# Substitutions in an antibody Fv against a bacterial DUF2442 domain

Target, a bacterial DUF2442 domain-containing protein: MYRIFSGVVPMPNYLLKLYLRNGSVRFFDVKSYLKKNEFEILKDMSLFNNVCLNKFDEICWKDLNLKIDKEIVISNMY

Starting Fv: VH: EVQLVESGGGLVQPGGSLRLSCAASGFTFSNTEIHWVRQAPGKGLEWVAGIIIQQGATYYADSVKGRFTISADTSKNTAYLQMNSLRAEDTAVYYCARIANGYTSGHDYWGQGTLVTVSS VL: DIQMTQSPSSLSASVGDRVTITCRASQDIRKILAWYQQKPGKAPKLLISWASTLESGVPSRFSGSGSGTDFTLTISSLQPEDFATYYCQQSYGSTYTFGQGTKVEIK

A model of the two together, with the target as the first chain:
């Protein structure tokens, strides 16, 4: 199936830089997720900075077994 | 200790090919971007290409797009720049440089550079 | 591609002078900008990340400011070791373009 993201890079203030396969760049703010119990651990920047992109185009923190739904990211990226 | 060591530079004729290597050590390779930056004699810095190691996404300056290919082998902690259809204006010192994801907005470590000369 | 334009192209200054170098982006790059120092025959050295964050080991006489399209590198009191060429670079886009450089020379 068509994939939208080619890469993800962490930024200060819990922001993610998203590389799209069409060559454009978007940003996604993770701060609202830090209020959720399971995501609170990401307040540690060294853990936040280990963000990854899995084979389903989901934003994830593999060692923490955390992910954000692809459709939520697409709907809220800017 | 973080190290980046370039190799593969040399003299090549116009239209020729050359492959540069960037051997990395002393850091977690998958959590970085690796970039090639060149500097022609007496000139400024020109960004050439970059790779986001974890996902393998690659990006190129317009001046090299279609001719150069950046790649990485994570099992060897090594990035490469395959340069095809070389032109005289590609003559430069080629630096390999990293960005540690999330820590800096620029290249905190650079290699010493490898000279590529494109001449008849 | 995002174009980065530095001003001035070169300048002459004396030890102790305040030196200001500007960098302008062709579009809004937030604060996703770096400053470098380069001496002849050596690789560039990262001075500043995120437009204003001083890198470890860089003297406090160096500072950066700006956001959006206009950025400034300032050396508050120029030292003999600061005679070099300075570059800005954006990493906001997918291509990471440099400014053309500013050569700081002894008067």
């Amino acid at each position: 199936m068509y994939r939208i993201f080619s890469g993800v890079v962490p930024m200060p203030n819990y922001l993610l830089k998203l590389y799209l396969r069409n060559g454009s760049v978007r940003f996604f703010d993770v701060k609202s997720y830090l209020k959720k119990n399971e995501f609170e651990i990401l307040k540690d920047m060294s853990l936040f900075n280990n963000v990854c992109l899995n084979k389903f185009d989901e934003i994830c923190w593999k060692d923490l077994n955390l992910k954000i739904d692809k459709e939520i990211v697409i709907s809220n990226m800017y | 200790e973080v190290q980046l060591v370039e190799s593969g530079g040399g003299l090549v004729q116009p239209g020729g090919s050359l492959r540069l290597s960037c051997a990395a050590s002393g850091f977690t390779f998958s959590n970085t971007e690796i970039h090639w930056v060149r500097q022609a004699p007496g000139k400024g810095l020109e960004w050439v290409a970059g790779i986001i190691i974890q996902q393998g996404a690659t990006y190129y300056a317009d001046s090299v797009k279609g001719r150069f290919t950046i790649s990485a082998d994570t099992s060897k902690n090594t990035a490469y720049l395959q340069m095809n259809s070389l032109r005289a204006e590609d003559t430069a010192v080629y630096y390999c440089a990293r960005i540690a994801n999330g820590y800096t907005s620029g290249h905190d470590y650079w290699g010493q550079g490898t000279l590529v000369t494109v001449s008849s | 591609d995002i174009q980065m334009t530095q001003s001035p192209s070169s300048l002459s200054a004396s030890v102790g002078d305040r030196v200001t170098i500007t960098c302008r982006a062709s579009q809004d790059i937030r604060k996703i900008l770096a400053w470098y120092q380069q001496k002849p025959g050596k690789a560039p050295k990262l001075l500043i990340s995120w437009a204003s964050t001083l890198e470890s080991g860089v003297p406090s006489r160096f500072s950066g400011s700006g956001s959006g399209t206009d950025f400034t590198l300032t050396i508050s009191s120029l030292q003999p070791e600061d005679f070099a060429t300075y570059y800005c670079q954006q990493s906001y886009g997918s291509t990471y373009t440099f400014g053309q450089g500013t050569k700081v020379e002894i008067k």

The site lay mostly on the target's β-strands. In the starting model, VH CDR-H2 covered target S6 to V9 and Y19, while CDR-H1 and CDR-H3 reached a helical patch at N49 and N50. VL met target M11, P12, F27 and Y78, and its CDR-L3 hydrogen-bonded to K17 and Y19.

All structures and binding effects here came from prediction, and none was measured. Numbering runs sequentially along each chain. Antibody residues carry a VH or VL label, and unlabelled residues belong to the target.

## CDR-L3 and the surrounding contacts

With VH A57→S, VH Y103→E, VL W50→Y and VL Y92→V installed, the first candidate was predicted to be a far inferior binder. In the parent sequence, VH A57 had rested against S6, VH Y103 against N49, and VL W50 against M11 and P12. VL Y92 had contacted F27 and bonded to K17 through its backbone. The candidate could not be docked reliably. Shrinking or removing three aromatic side chains plausibly cost too much surface, but no single substitution could be blamed.

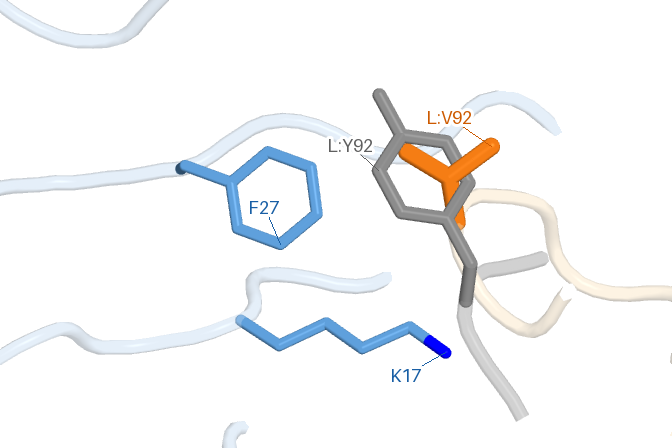
VL Y92→V beside target K17 and F27, with the old side chain in gray, the new one in orange and target residues in blue. Dashes in these pictures mark polar contacts in a single prediction; the text goes by what most predictions agree on, which may be fewer bonds.

Predicted binding with VL T95→P worsened. Neither residue made a lasting target contact, yet the Fv shifted. VH E33 gained a salt bridge to K17 and contacts with Y19, while VH N31 lost N50, VH I52 lost V9 and VH Q54 lost C52. Proline restricts the backbone, so it may have acted indirectly by reshaping CDR-L3.

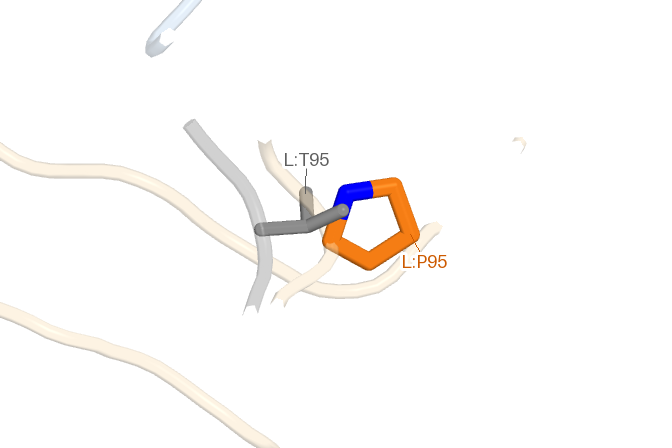
VL T95→P, with the old binder laid onto the new pose and no target residue close enough to draw.

The VL G93→K change hurt predicted binding. The glycine backbone had hydrogen-bonded to K17, whereas the lysine bonded to S24 in a shifted pose. VH E33 again paired with K17, but VH N31, VH Q54 and VH Q55 let go of N50, C52 and L53, respectively. In this setting, the new contacts apparently did not repay those losses.

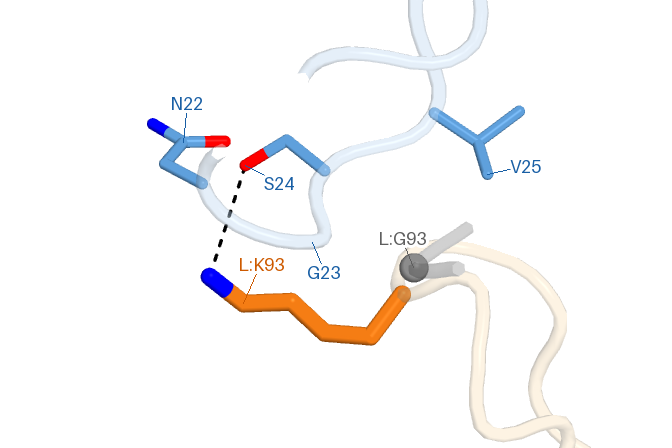
VL G93→K near target N22, G23, S24 and V25, with the old binder laid onto the new pose.

## CDR-H3 and CDR-H1 at the helical patch

The next candidate carried VH Y103→F, and the predicted result was impaired binding. The tyrosine had lain against N49, but phenylalanine only grazed N49 and P12. VH Q55 also lost L53 and VH A57 lost S6, although VL R30 gained packing against Y78. The hydroxyl may have helped seat the ring beside a polar surface, but no hydrogen bond from it was seen to support that explanation.

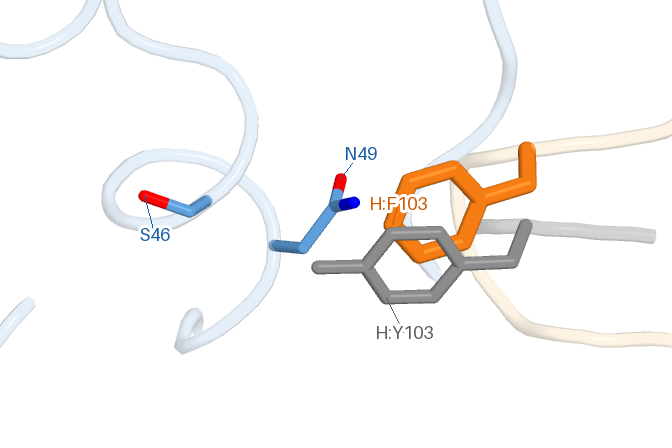
VH Y103→F near target S46 and N49.

After VH N101→F, predicted binding to the target was about unchanged. The asparagine had touched P10. The larger ring covered both V9 and P10, a reasonable hydrophobic match, and the residue's backbone bonded to N49. Among other rearrangements, VH Y103 lost N49, VH Q54 lost C52 and VH Q55 lost L53. Gains and losses seemed to cancel, and the substitution was not kept.

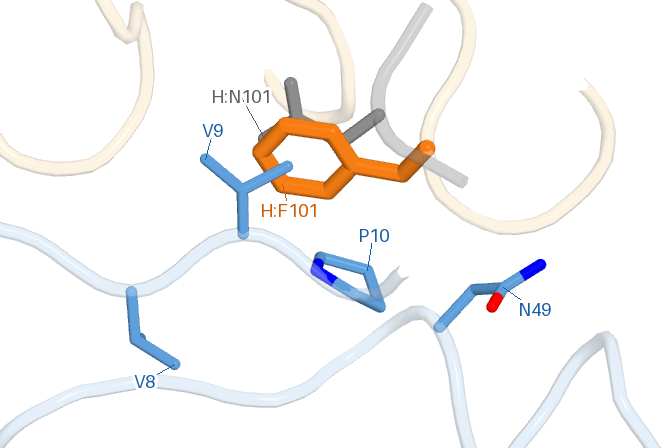
VH N101→F beside target V8, V9, P10 and N49.

VH N31→Y was favorable for predicted binding. The asparagine's hydrogen bond to N50 gave way to tyrosine packing against the same residue. An exposed hydrogen bond competes with water and often contributes little, so a broad ring against the amide may have been the better fit. This candidate became the parent sequence.

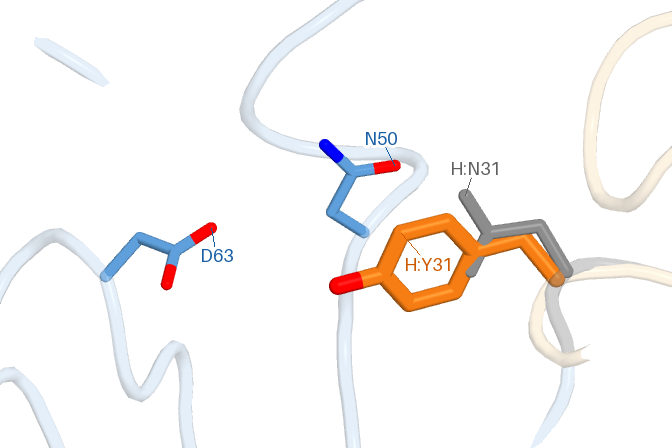
VH N31→Y with target N50 and D63.

## CDR-L3 and its neighbors along the target's strands

With VL G93→K installed on this new parent sequence, the Fv was predicted to be a far inferior binder. Once more, the backbone bond to K17 was exchanged for a bond to S24, the pose moved, and VH E33 paired with K17. VH Y31 slid from N50 to N49, VH Q54 lost C52 and VH N101 lost P10. The shift may have undone the benefit of the recently added tyrosine.

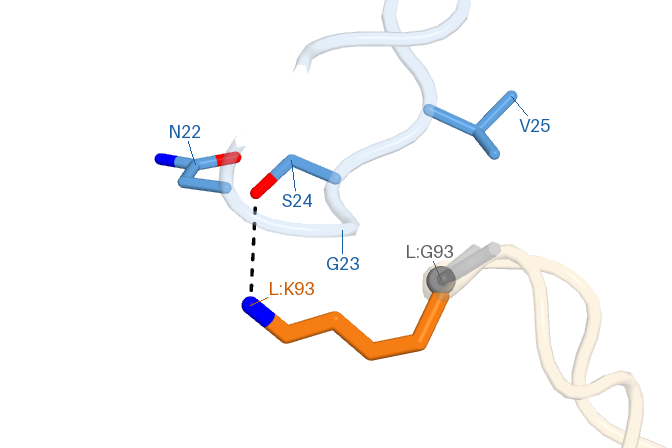
VL G93→K in the VH Y31 background, near target N22 to V25, with the old binder laid onto the new pose.

Predicted binding with VH N101→I, VH Y103→H, VL Y92→M and VL S94→D worsened sharply. The original residues had contacted P10, N49, K17 and F27, and Y19, respectively. No trustworthy complex emerged, so there were no new contacts to inspect. Placing an aspartate against the Y19 ring could have carried a desolvation cost, but the other substitutions were also possible causes.

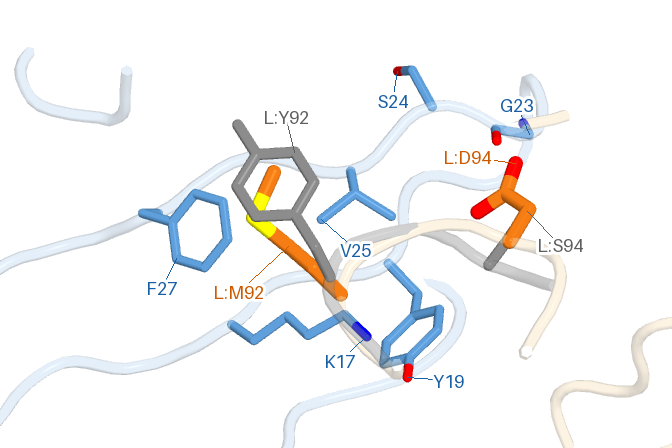
VL Y92→M and VL S94→D laid onto the earlier pose, near target K17, Y19, G23 to V25 and F27.

The combination of VH A100→P, VL I32→L, VL Y92→R and VL G93→K helped predicted binding, and it became the parent sequence. VH 100 made no stable target contact as either residue. VL L32 kept the isoleucine's contact with F27 but gave up M11. VL R92 abandoned the tyrosine's partners, K17 and F27, and formed a main-chain hydrogen bond with V25. It also bonded to the backbones of V25 and Y78 and lay against R26 despite their like charges. VL K93 lost the glycine's bond to K17 and merely brushed N22 to V25.

The pose shifted, bringing VH E33 onto K17 and Y19, while VH Y31 left N50, VH Q54 left C52 and VH N101 left P10. That salt bridge had also appeared in poorer candidates, so it could not explain the gain alone. Arginine's long reach and multiple hydrogen-bond donors may have secured the shifted pose, though its contribution was never isolated. Notably, VL G93→K had been a setback on its own in both earlier backgrounds.

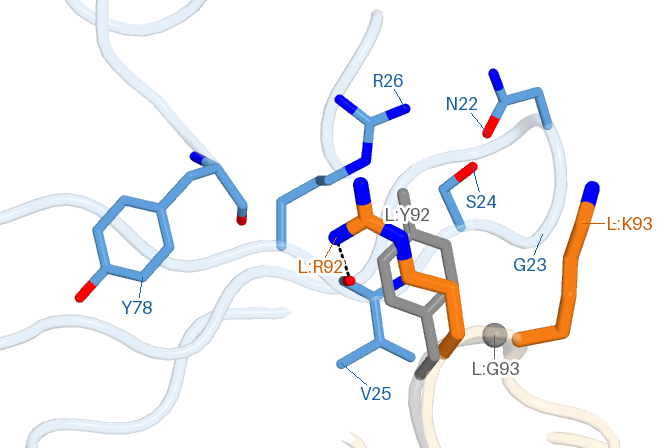
VL Y92→R and VL G93→K beside target N22 to R26 and Y78, with the old binder laid onto the new pose.

The Fv was next changed by VL R30→W, VL W50→M, VL R92→L and VL Y96→Q. What followed was a large predicted impairment. In the parent sequence, VL R30 had leaned on Y78, VL W50 on F27, VL R92 on V25, R26 and Y78, and VL Y96 on K17 and Y19. The model found no convincing placement for the candidate. Leucine cannot supply arginine's side-chain hydrogen bonds, but that was only one of several simultaneous disruptions.

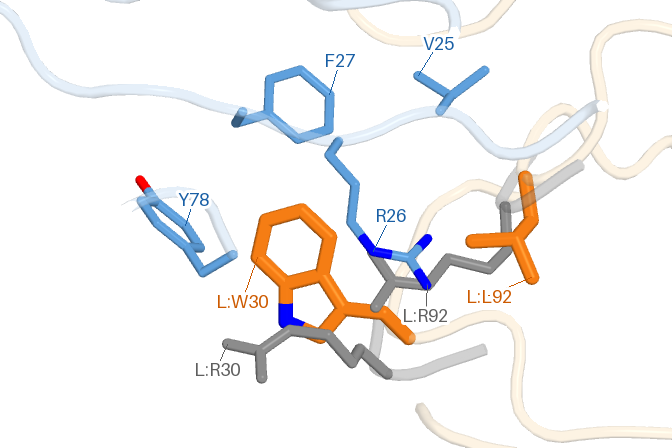
VL R92→L and VL R30→W near target V25, R26, F27 and Y78.

## The cluster around K17 and Y19

After VH E33→R, VH Y59→L, VL S91→G and VL Y96→W, predicted binding was greatly reduced. VH E33 and VL Y96 had both engaged K17 and Y19, VH Y59 had bridged S6 and Y19, and VL S91 had only skimmed V25. The candidate's binding mode was left unresolved. Putting a positive charge opposite K17 was an obvious suspect, although both tyrosines flanking Y19 changed with it.

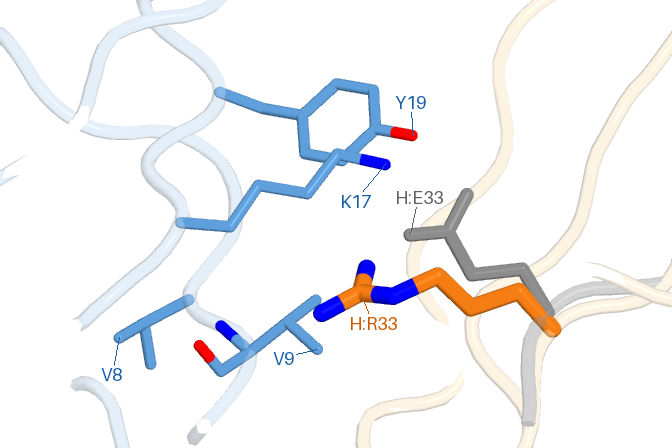
VH E33→R laid onto the earlier pose, near target V8, V9, K17 and Y19.

VL Y96→F was roughly neutral for predicted binding and was not carried forward. Phenylalanine kept the packing against Y19 while giving up the hydrogen bonds to K17 and Y19. The hydroxyl therefore looked dispensable, perhaps because VH E33 already offered both target residues a polar partner.

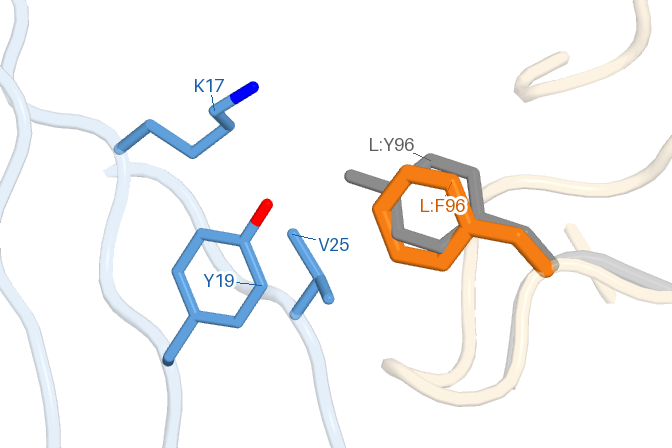
VL Y96→F beside target K17, Y19 and V25.

With VL S94→Y installed, the candidate was expected to be a much poorer binder. Locally, the tyrosine preserved the serine's contact with Y19 and its main-chain bond to G23, and added packing against G23. VL K93 and VL Y96 also gained contacts with S24 and V25. Across the interface, however, VH I52 lost G7 and V9, and VH Q54 lost its bond to the N49 backbone. The bulky ring may have tightened the VL side at the expense of CDR-H2.

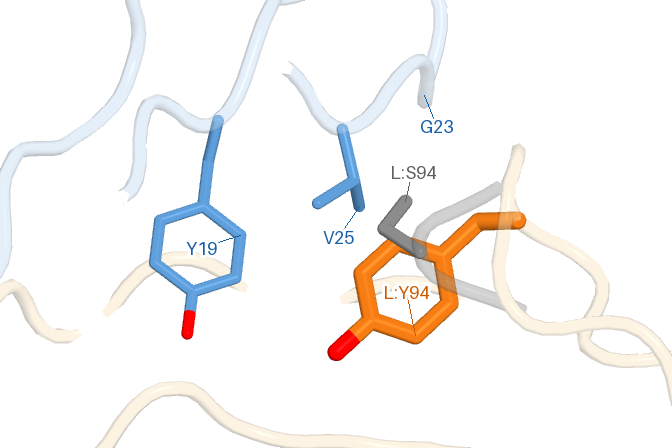
VL S94→Y beside target Y19, G23 and V25.

Modelled binding with VH Y59→M worsened. Methionine still touched Y19 but could not replace the hydrogen bond to S6, and VL Y96 lost its bond to K17. Since the latter bond had already looked expendable, the missing S6 bond or the loss of the rigid ring was the likelier cause.

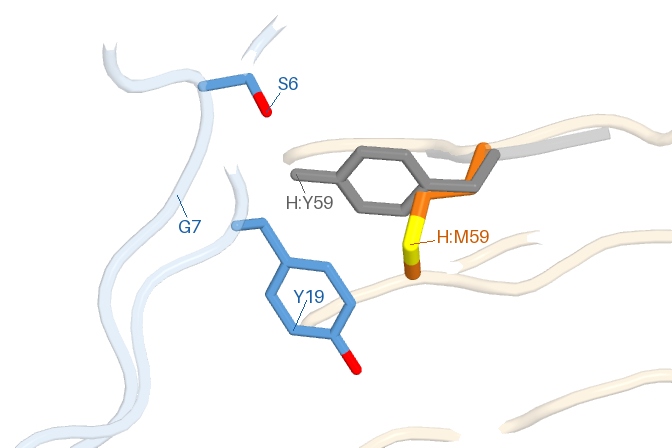
VH Y59→M beside target S6, G7 and Y19.

## The flanks at P12 and Y78

Together, VH Y103→R, VL R30→L, VL T53→S and VL R92→Y severely hurt predicted binding. VH Y103 had been resting on P12 and VL R30 on Y78, while VL T53 had no persistent partner. Restoring tyrosine at VL 92 removed the arginine that engaged V25, R26 and Y78. No dependable pose was obtained, so the loss could not be assigned to one position.

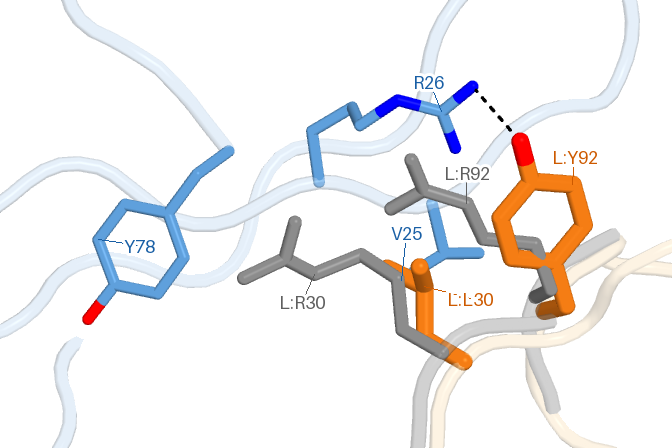
VL R92→Y and VL R30→L near target V25, R26 and Y78.

## What this target wants from a binder

The best design carried VH N31→Y, VH A100→P, VL I32→L, VL Y92→R and VL G93→K. It was predicted to bind far better than the starting Fv, with a confidently modelled interface.

Final Fv: VH: EVQLVESGGGLVQPGGSLRLSCAASGFTFSYTEIHWVRQAPGKGLEWVAGIIIQQGATYYADSVKGRFTISADTSKNTAYLQMNSLRAEDTAVYYCARIPNGYTSGHDYWGQGTLVTVSS VL: DIQMTQSPSSLSASVGDRVTITCRASQDIRKLLAWYQQKPGKAPKLLISWASTLESGVPSRFSGSGSGTDFTLTISSLQPEDFATYYCQQSRKSTYTFGQGTKVEIK

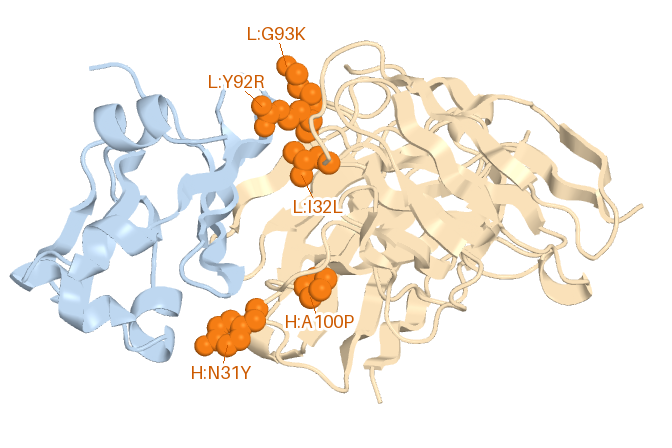
The whole final complex, with the target in pale blue, the binder in pale orange and side chains that differ from the start as orange spheres.

The predictions favored surrounding target Y19 with an acid at VH 33 that also paired with K17, a hydrophobic VH I52 reaching G7 and V9, and a tyrosine at VH 59 bonded to S6. A small residue suited VL 94, and either tyrosine or phenylalanine served at VL 96.

Along the neighboring strand, the favored design used the main chains of VL R92 and VL S94 to bond to V25 and G23. VL L32 and VL W50 covered F27, and VL R30 and VL R92 met Y78. Support for these side chains came only from combined substitutions and modelled contacts. On the VH side, VH Q54 held the N49 backbone, and tyrosine beat phenylalanine at VH 103 in the starting pose. VH Y31 helped in that pose too, but its N50 contact did not survive the later shift.

The predictions argued against a bulky ring at VL 94, methionine at VH 59, proline at VL 95 in the starting background, and VL G93→K without accompanying changes. Replacing several contacting side chains at once usually left no credible complex, and extra contacts in one loop tended not to pay when CDR-H2 lost its hold.